The target is an Spx/MgsR family transcriptional regulator from Helicobacter: MEAITIYGIKTCGSVQKARKYLESKNLPHEFVDWKTTPLDSSFLEWLIGEVGIEVLLNTKGATYKKLGLKERALSPAQKQQIMLEYPLLIKRPVITYKPSSTSVMQVIVGFDESRLAEVFG

The starting binder is an antibody Fv, numbered sequentially along each chain: VH: QVQLQQSGPRLVRPSQTLSLTCAISGDSITNRGESWSWIRQSPSRGLEWLGRTFYSSRWLDDYAVSVKSRITVNPDTSRNQFTLQLNSVTPEDTALYYCARVFRDTELLIHYIDYWGQGTLVTVSS VL: QSALTQPASVSGSPGQSITISCTGTSSNVGRFNFVSWYQQHPDKAPKVLLYEVNERASGVSSRFSGSKSGNTASLTISGLQAEDQADYHCSSMVFFTSFVFGGGTKLTVL

Predicted complex (target, then binder):
């Protein structure tokens, strides 16, 4: 039994690829669009605890560059606040699921087809 | 149409707390894409941004370094308003105070003040 | 000691063009396109003219235009009219957390 949820931006190519992968496997999932459903701050805290804030922070995109974040020495709390304000600073997709064997929620950050095949078949 | 209506005392004694209220009509204080600021204007300092509050997954705030130790901006969602509290005022805090709405598009990175309150001249004097 | 420097006053005759400068640093004007311009008539609250350096706010005449070169942003008003007599303020953001303003420029239309 797997409660699969994909988080991200609906128009993002990597998000669309992840959704199509699960659909091709007949694996139902929910999609949460961060543009229309604000990211919950407790959920972001959990994600940071699971994978680390530097894994989640999207440093390659236009938003990171245009805000000049490379030139700033932000604290972890400041990074979390700016990621809540600017969801495009969070890497996507974020995929949560519960393995049948443990019922403990797991997370995958980004689209990685071999990782998806390993987890979902 | 959006209107910002200010209220509060116009005379405050030194060392006391300056408190102003901004009531919002034609919009909701929790709408995404907006933040709510206080700005003051004096002849010697011109326009000076003081701080903001806004809702993005939770209530967030930011304050100007110059007043960060003395300022609080609080939302009141039930009354659709937000307040300024500035503690330990001195005569240098005498100014025309404005509340303001800031339009925010976090995808296009657009930020500008699109609505201003009517202004409240606050005098800090004995 | 405004964070951004503007001339204290400028003047022009009806029909002429004038330009108001706003000089900052690479960290507030040069590197980013957060410059906005506000018009303030006597005893009135400011109102936005331009944002993003050169984008006109809704209802603002095409006589108002903006540009930026290096650490200096400029507001240009063409075809001056008597109603343009007002104070003009530039602003930018320092990082994503605060607005900074120029000292303001009083425009007199002769």
């Amino acid at each position: 039994m797997e409660a699969i949820t994909i988080y991200g931006i609906k128009t993002c190519g990597s998000v669309q690829k992840a959704r199509k992968y699960l659909e091709s496997k007949n694996l139902p999932h929910e999609f949460v669009d961060w543009k229309t459903t604000p990211l919950d701050s407790s959920f972001l805290e959990w994600l940071i605890g699971e994978v680390g804030i530097e894994v989640l922070l999207n440093t390659k995109g236009a938003t990171y560059k245009k805000l000049g974040l490379k030139e700033r020495a932000l604290s972890p709390a400041q990074k979390q606040q700016i990621m809540l304000e600017y969801p495009l600073l969070i890497k996507r997709p974020v995929i949560t699921y519960k393995p049948s064997s443990t019922s403990v929620m797991q997370v995958i950050v980004g689209f990685d087809e071999s990782r998806l095949a390993e987890v979902f078949g | 149409q959006v209107q910002l209506q200010q209220s509060g005392p116009r005379l405050v004694r030194p060392s006391q707390t300056l408190s102003l209220t901004c009531a919002i009509s034609g919009d909701s204080i929790t709408n995404r894409g907006e933040s709510w600021s206080w700005i003051r204007q004096s002849p010697s300092r011109g326009l000076e941004w003081l701080g903001r509050t806004f809702y993005s997954s939770r209530w967030l705030d930011d304050y100007a370094v110059s007043v960060k130790s003395r300022i609080t901006v609080n939302p009141d969602t039930s009354r659709n308003q937000f307040t300024l509290q500035l503690n330990s005022v001195t005569p240098e805090d005498t100014a025309l105070y404005y509340c303001a709405r800031v339009f925010r598009d976090t995808e296009l990175l657009i930020h500008y003040i699109d609505y201003w309150g009517q202004g409240t001249l606050v005098t800090v004097s004995s | 000691q405004s964070a951004l420097t503007q001339p204290a006053s400028v003047s022009g005759s009806p029909g002429q063009s004038i330009t108001i400068s706003c000089t900052g640093t690479s960290s507030n004007v040069g590197r980013f396109n957060f410059v906005s311009w506000y018009q303030q008539h006597p005893d009135k609250a400011p109102k936005v003219l331009l944002y993003e350096v050169n984008e006109r706010a809704s209802g603002v005449s095409s006589r108002f235009s903006g540009s930026k070169s290096g650490n200096t942003a400029s507001l240009t008003i063409s075809g001056l009219q008597a109603e343009d007599q007002a104070d003009y303020h530039c602003s930018s953001m320092v990082f994503f957390t605060s607005f900074v303003f120029g000292g303001g420029t009083k425009l007199t239309v002769l």

The site centers on the target's Q81 to L88, flanked by the K35 to S41 loop and the T63 to R72 stretch. Heavy-chain CDR-H2 lies against L39, S41, Q81, L84 and E85, while CDR-H3 reaches K35, E85 and Y86. The light-chain loops cover K66 to R72. Residues without a chain label belong to the target.

All structures and binding outcomes here come from computation rather than experiment. Each mutant is built on, and compared with, the best design so far, called the incumbent.

With heavy-chain S56R in place, predicted binding falls sharply. The serine hydrogen bonds to the backbone of L84, whereas the mutant cannot be placed reliably on the target. A long, charged side chain may not fit so close to that backbone.

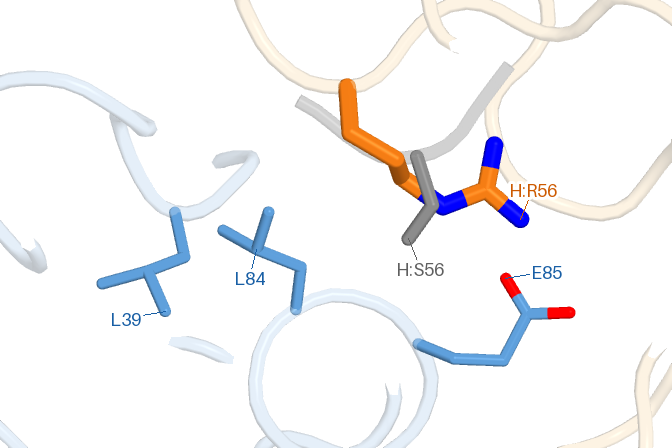
Heavy-chain S56R near L39, L84 and E85, with the old side chain gray, the new one orange and target residues blue. Only one of the repeated predictions is pictured each time, with dashes for its possible hydrogen bonds; the discussion ignores those that don't recur across predictions.

Given heavy-chain R58K and L60R, modelled binding drops steeply. The original side chains rest against S41, Q81 and L84, and the mutant has no dependable bound structure. Putting a charge beside the nonpolar L84 could be costly, but neither replacement is tested alone.

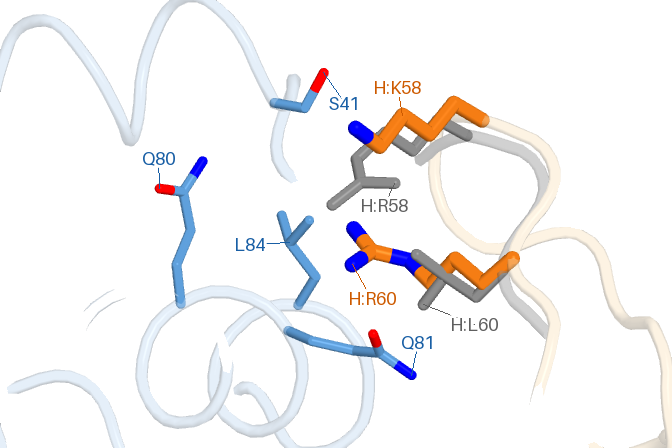
Heavy-chain R58K and L60R, laid onto the incumbent's pose beside S41, Q80, Q81 and L84.

Heavy-chain F54L, within CDR-H2, is predicted to favor binding. Leucine lies against E85 as phenylalanine did, but its neighbors adjust. Heavy-chain L60 now touches E85, heavy-chain R104 hydrogen bonds to the E85 backbone, and heavy-chain S57 switches backbone partners from L39 to S41. The smaller side chain may let the loops settle better, despite some lost contact with Q81 and L84. This mutant becomes the incumbent.

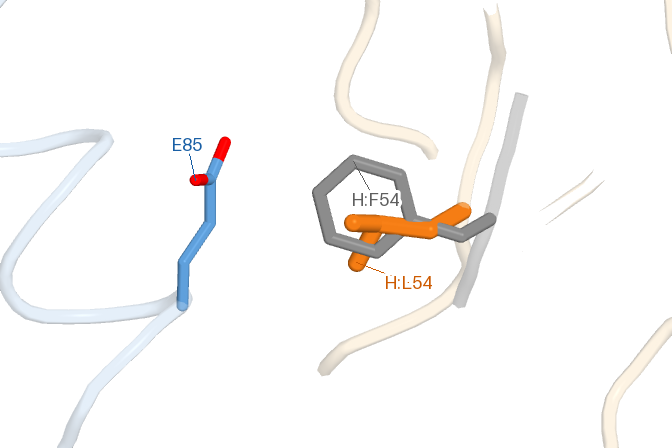
Heavy-chain F54L beside E85.

The next replacements are heavy-chain R58L and L60D, and the computed outcome is a large decline. The incumbent's contacts with S41, Q81, L84 and E85 give way to an uncertain binding mode. Aspartate would remove nonpolar surface and bring negative charge toward E85, though losing the arginine may matter too.

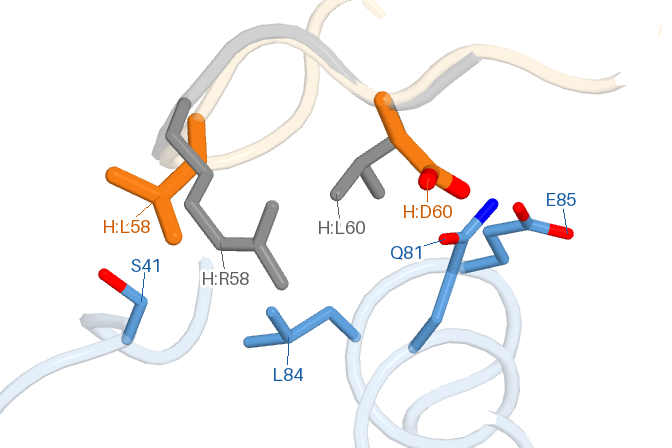
Heavy-chain R58L and L60D, laid onto the incumbent's pose beside S41, Q81, L84 and E85.

As a result of heavy-chain S57R, much predicted affinity is lost. Serine hydrogen bonds to D40 and the S41 backbone. Arginine might seem a natural partner for the acidic D40, yet no convincing complex emerges, suggesting that fit matters more than charge here.

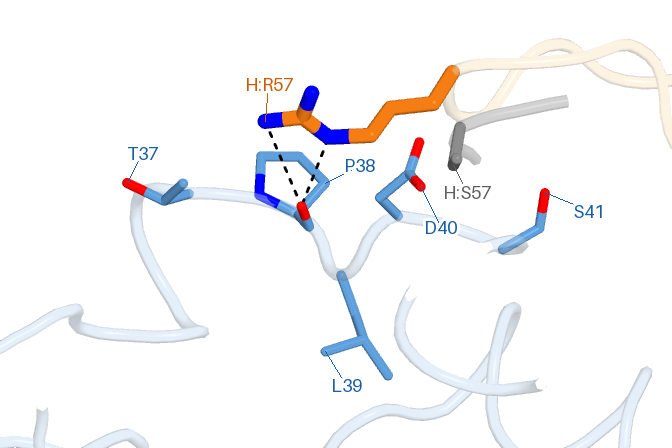
Heavy-chain S57R beside the target loop from T37 to S41.

Light-chain F95V improves predicted affinity. Both side chains lie against R72, so the contacts do not explain the gain, although the aromatic ring appears dispensable. The valine is carried forward.

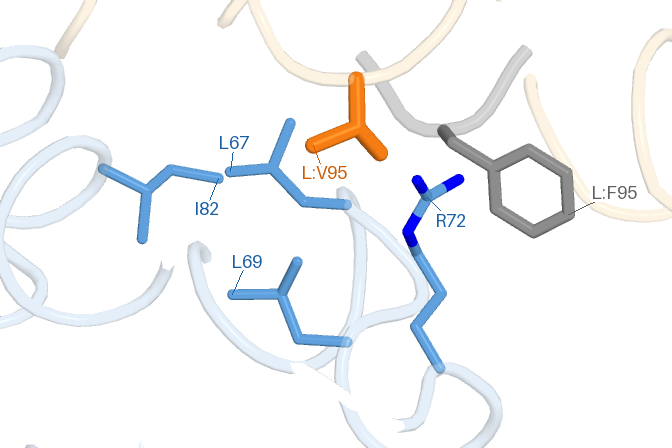
Light-chain F95V among L67, L69, R72 and I82.

With heavy-chain E107M and light-chain V95Q in place, computed binding falls a long way. Methionine touches K35, P87 and L88 but gives up glutamate's salt bridge to K35. Glutamine stays against R72 and adds a hydrogen bond through its own backbone. The lost charge pair may outweigh the added contacts, though either replacement could be responsible.

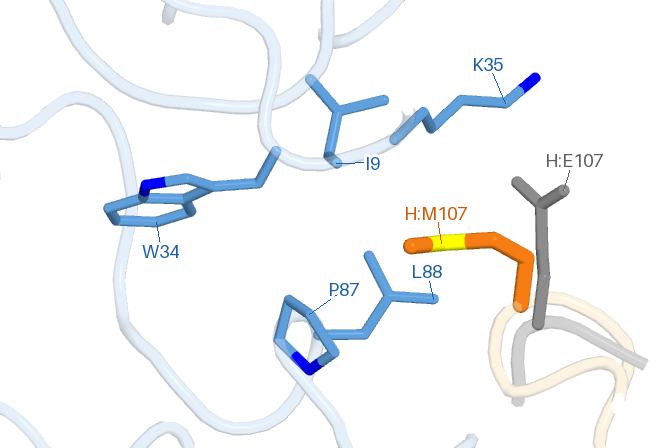
Heavy-chain E107M near W34, K35, P87 and L88.

Predicted binding, given heavy-chain S56W, drops sharply. Tryptophan keeps a hydrogen bond to the L84 backbone and spreads over P38, L84 and P87. However, heavy-chain L54 leaves E85, heavy-chain L60 leaves Q81, and heavy-chain S57 loses its bond to D40. The bulky ring seems to gain its contacts at its neighbors' expense.

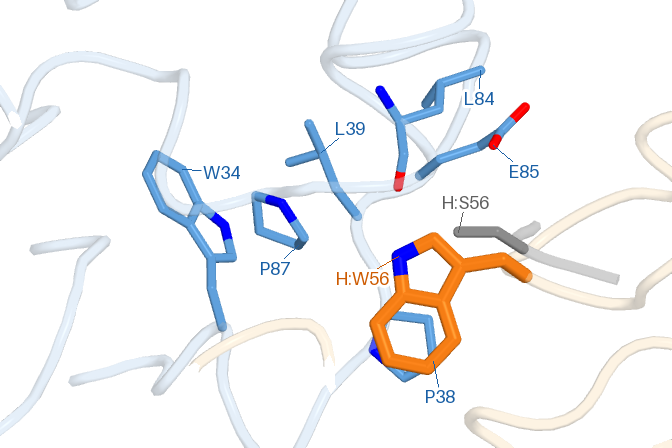
Heavy-chain S56W among P38, L39, L84, E85 and P87.

Heavy-chain T106D and light-chain F96L together have a roughly neutral influence on modelled binding. Aspartate meets Y86 as threonine did, while leucine keeps I82 but loses phenylalanine's reach to L74 and Q78. Those contacts may be dispensable, or the two effects may cancel. The incumbent stays.

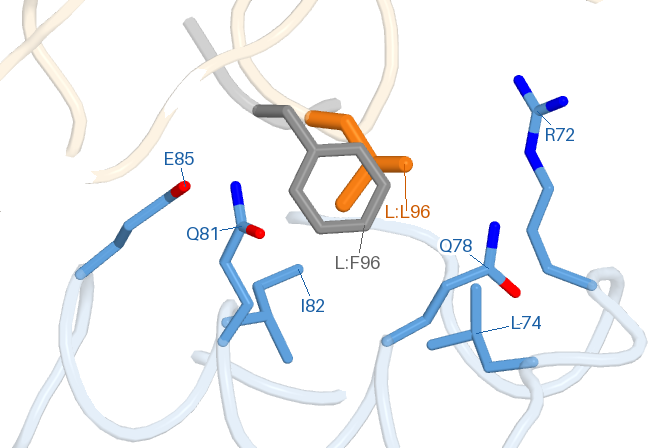
Light-chain F96L near L74, Q78 and I82.

A single replacement is made, heavy-chain R58F, and the predicted outcome is a steep decline. Phenylalanine keeps arginine's contact with S41 and adds L84. Meanwhile heavy-chain S56 and S57 lose their hydrogen bonds to L84 and D40, and heavy-chain L54 parts from E85. Again, extra nonpolar contact seems a poor trade for disturbing CDR-H2.

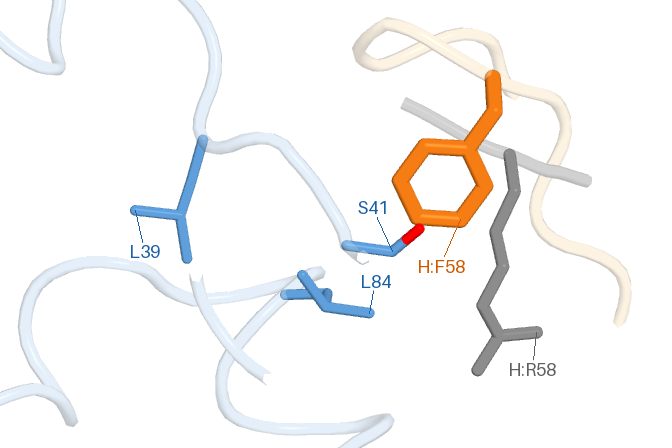
Heavy-chain R58F beside L39, S41 and L84.

As a result of light-chain R31E, computed affinity is lost. Arginine forms a salt bridge with E71, and glutamate puts a negative charge beside that same acid. Turning attraction into repulsion is the likely cause.

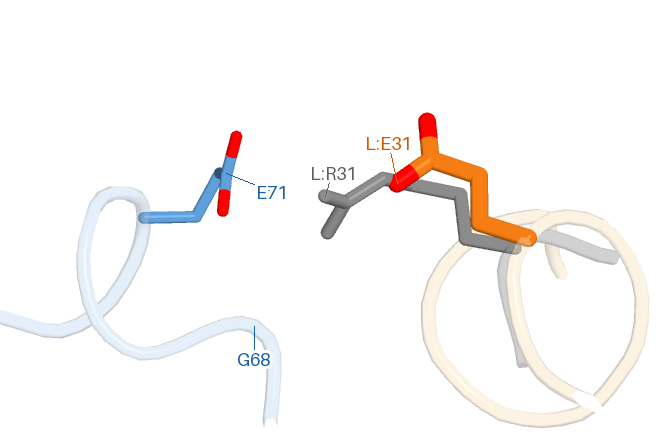
Light-chain R31E beside G68 and E71.

Pairing heavy-chain L54H with heavy-chain L60Y leaves expected affinity about as it is. Histidine still meets E85, while tyrosine retains Q81 and L84 but loses E85. Heavy-chain R32 gains hydrogen bonds to the backbones of L39 and L84, and heavy-chain D61 loses one to Q81. These changes may balance, and neither replacement is kept.

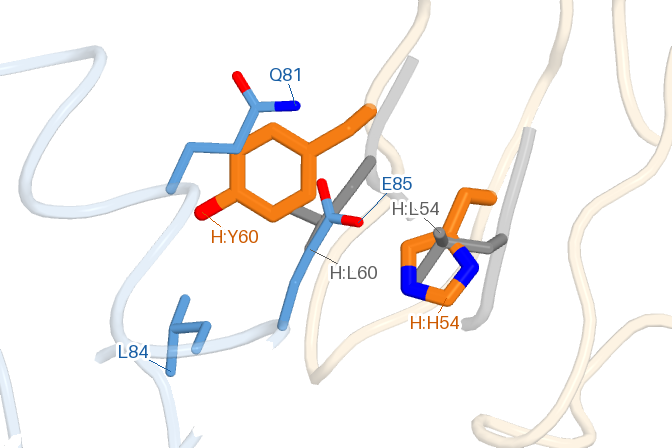
Heavy-chain L54H and L60Y beside Q81, L84 and E85.

With heavy-chain S57H in place, predicted binding falls. Histidine lies along P38, L39 and D40 and bonds to the L39 backbone, but serine's hydrogen bonds to D40 and S41 disappear. Together with the arginine result, this suggests that the target loop prefers a small polar partner.

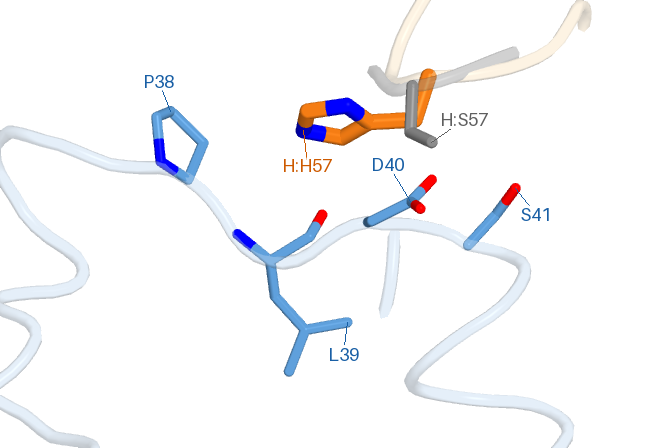
Heavy-chain S57H beside P38, L39, D40 and S41.

Given heavy-chain S56I and light-chain M93F, modelled binding rises. Isoleucine trades serine's hydrogen bond for packing against L84. Nearby, heavy-chain S57 exchanges its bond to D40 for one to the L39 backbone, and heavy-chain D62 takes over from heavy-chain D61 in bonding to Q81. Light-chain position 93 only grazes L67 and Y86 with either side chain. A moderately sized nonpolar residue may suit L84 where arginine and tryptophan do not, but the gain belongs to the pair, and both join the incumbent.

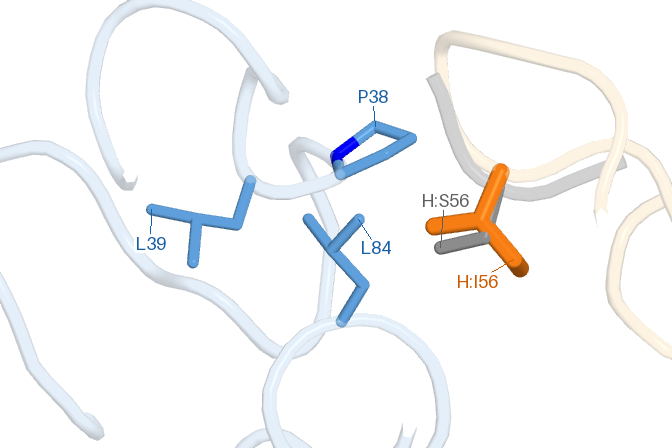
Heavy-chain S56I near P38, L39 and L84.

Light-chain F32A, within CDR-L1, has little influence on predicted binding. The ring covers K66, L67 and G68, whereas alanine reaches only K66, and heavy-chain L109 also loses L67. Neighbors may compensate, since light-chain R31 now touches K66 and G68, and light-chain F34 meets L67. The incumbent is retained.

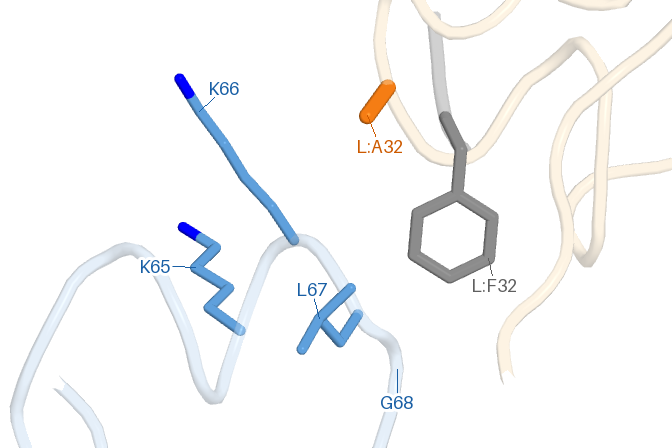
Light-chain F32A beside K65, K66, L67 and G68.

The best design in the series carries heavy-chain F54L and S56I with light-chain M93F and F95V, and is predicted to bind far better than the start: VH: QVQLQQSGPRLVRPSQTLSLTCAISGDSITNRGESWSWIRQSPSRGLEWLGRTLYISRWLDDYAVSVKSRITVNPDTSRNQFTLQLNSVTPEDTALYYCARVFRDTELLIHYIDYWGQGTLVTVSS VL: QSALTQPASVSGSPGQSITISCTGTSSNVGRFNFVSWYQQHPDKAPKVLLYEVNERASGVSSRFSGSKSGNTASLTISGLQAEDQADYHCSSFVVFTSFVFGGGTKLTVL

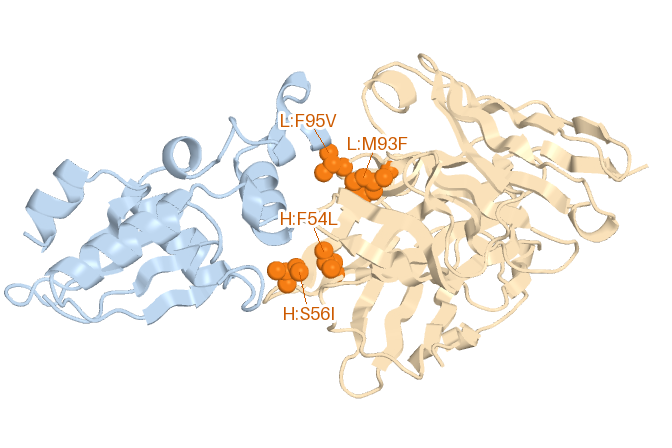
The final complex, with the target pale blue, the binder pale orange and side chains that differ from the start as orange spheres.

Against this target, the predictions favor a closely fitted CDR-H2 over L84, E85 and the L39 to S41 loop. That means leucine rather than phenylalanine at heavy-chain 54, a small hydrogen-bonding serine at heavy-chain 57 and arginine at heavy-chain 58. Isoleucine suits heavy-chain 56, at least alongside light-chain F93, and heavy-chain 60 appears to want an uncharged packing residue such as leucine.

Around that core, they favor valine at light-chain 95 and complementary charges, with light-chain R31 facing E71 and, less certainly, heavy-chain E107 facing K35. Heavy-chain R52 and R104 engage E85, and heavy-chain L109 and H111 engage Y86, though no mutant tests them. The ring at light-chain 32 looks optional, as perhaps does the one at light-chain 96.

The predictions argue against arginine or tryptophan at heavy-chain 56, large residues at heavy-chain 57, phenylalanine at heavy-chain 58, an acid facing E71 and probably any charge at heavy-chain 60. Above all, they disfavor bulk that adds contacts of its own while pulling its neighbors off the target.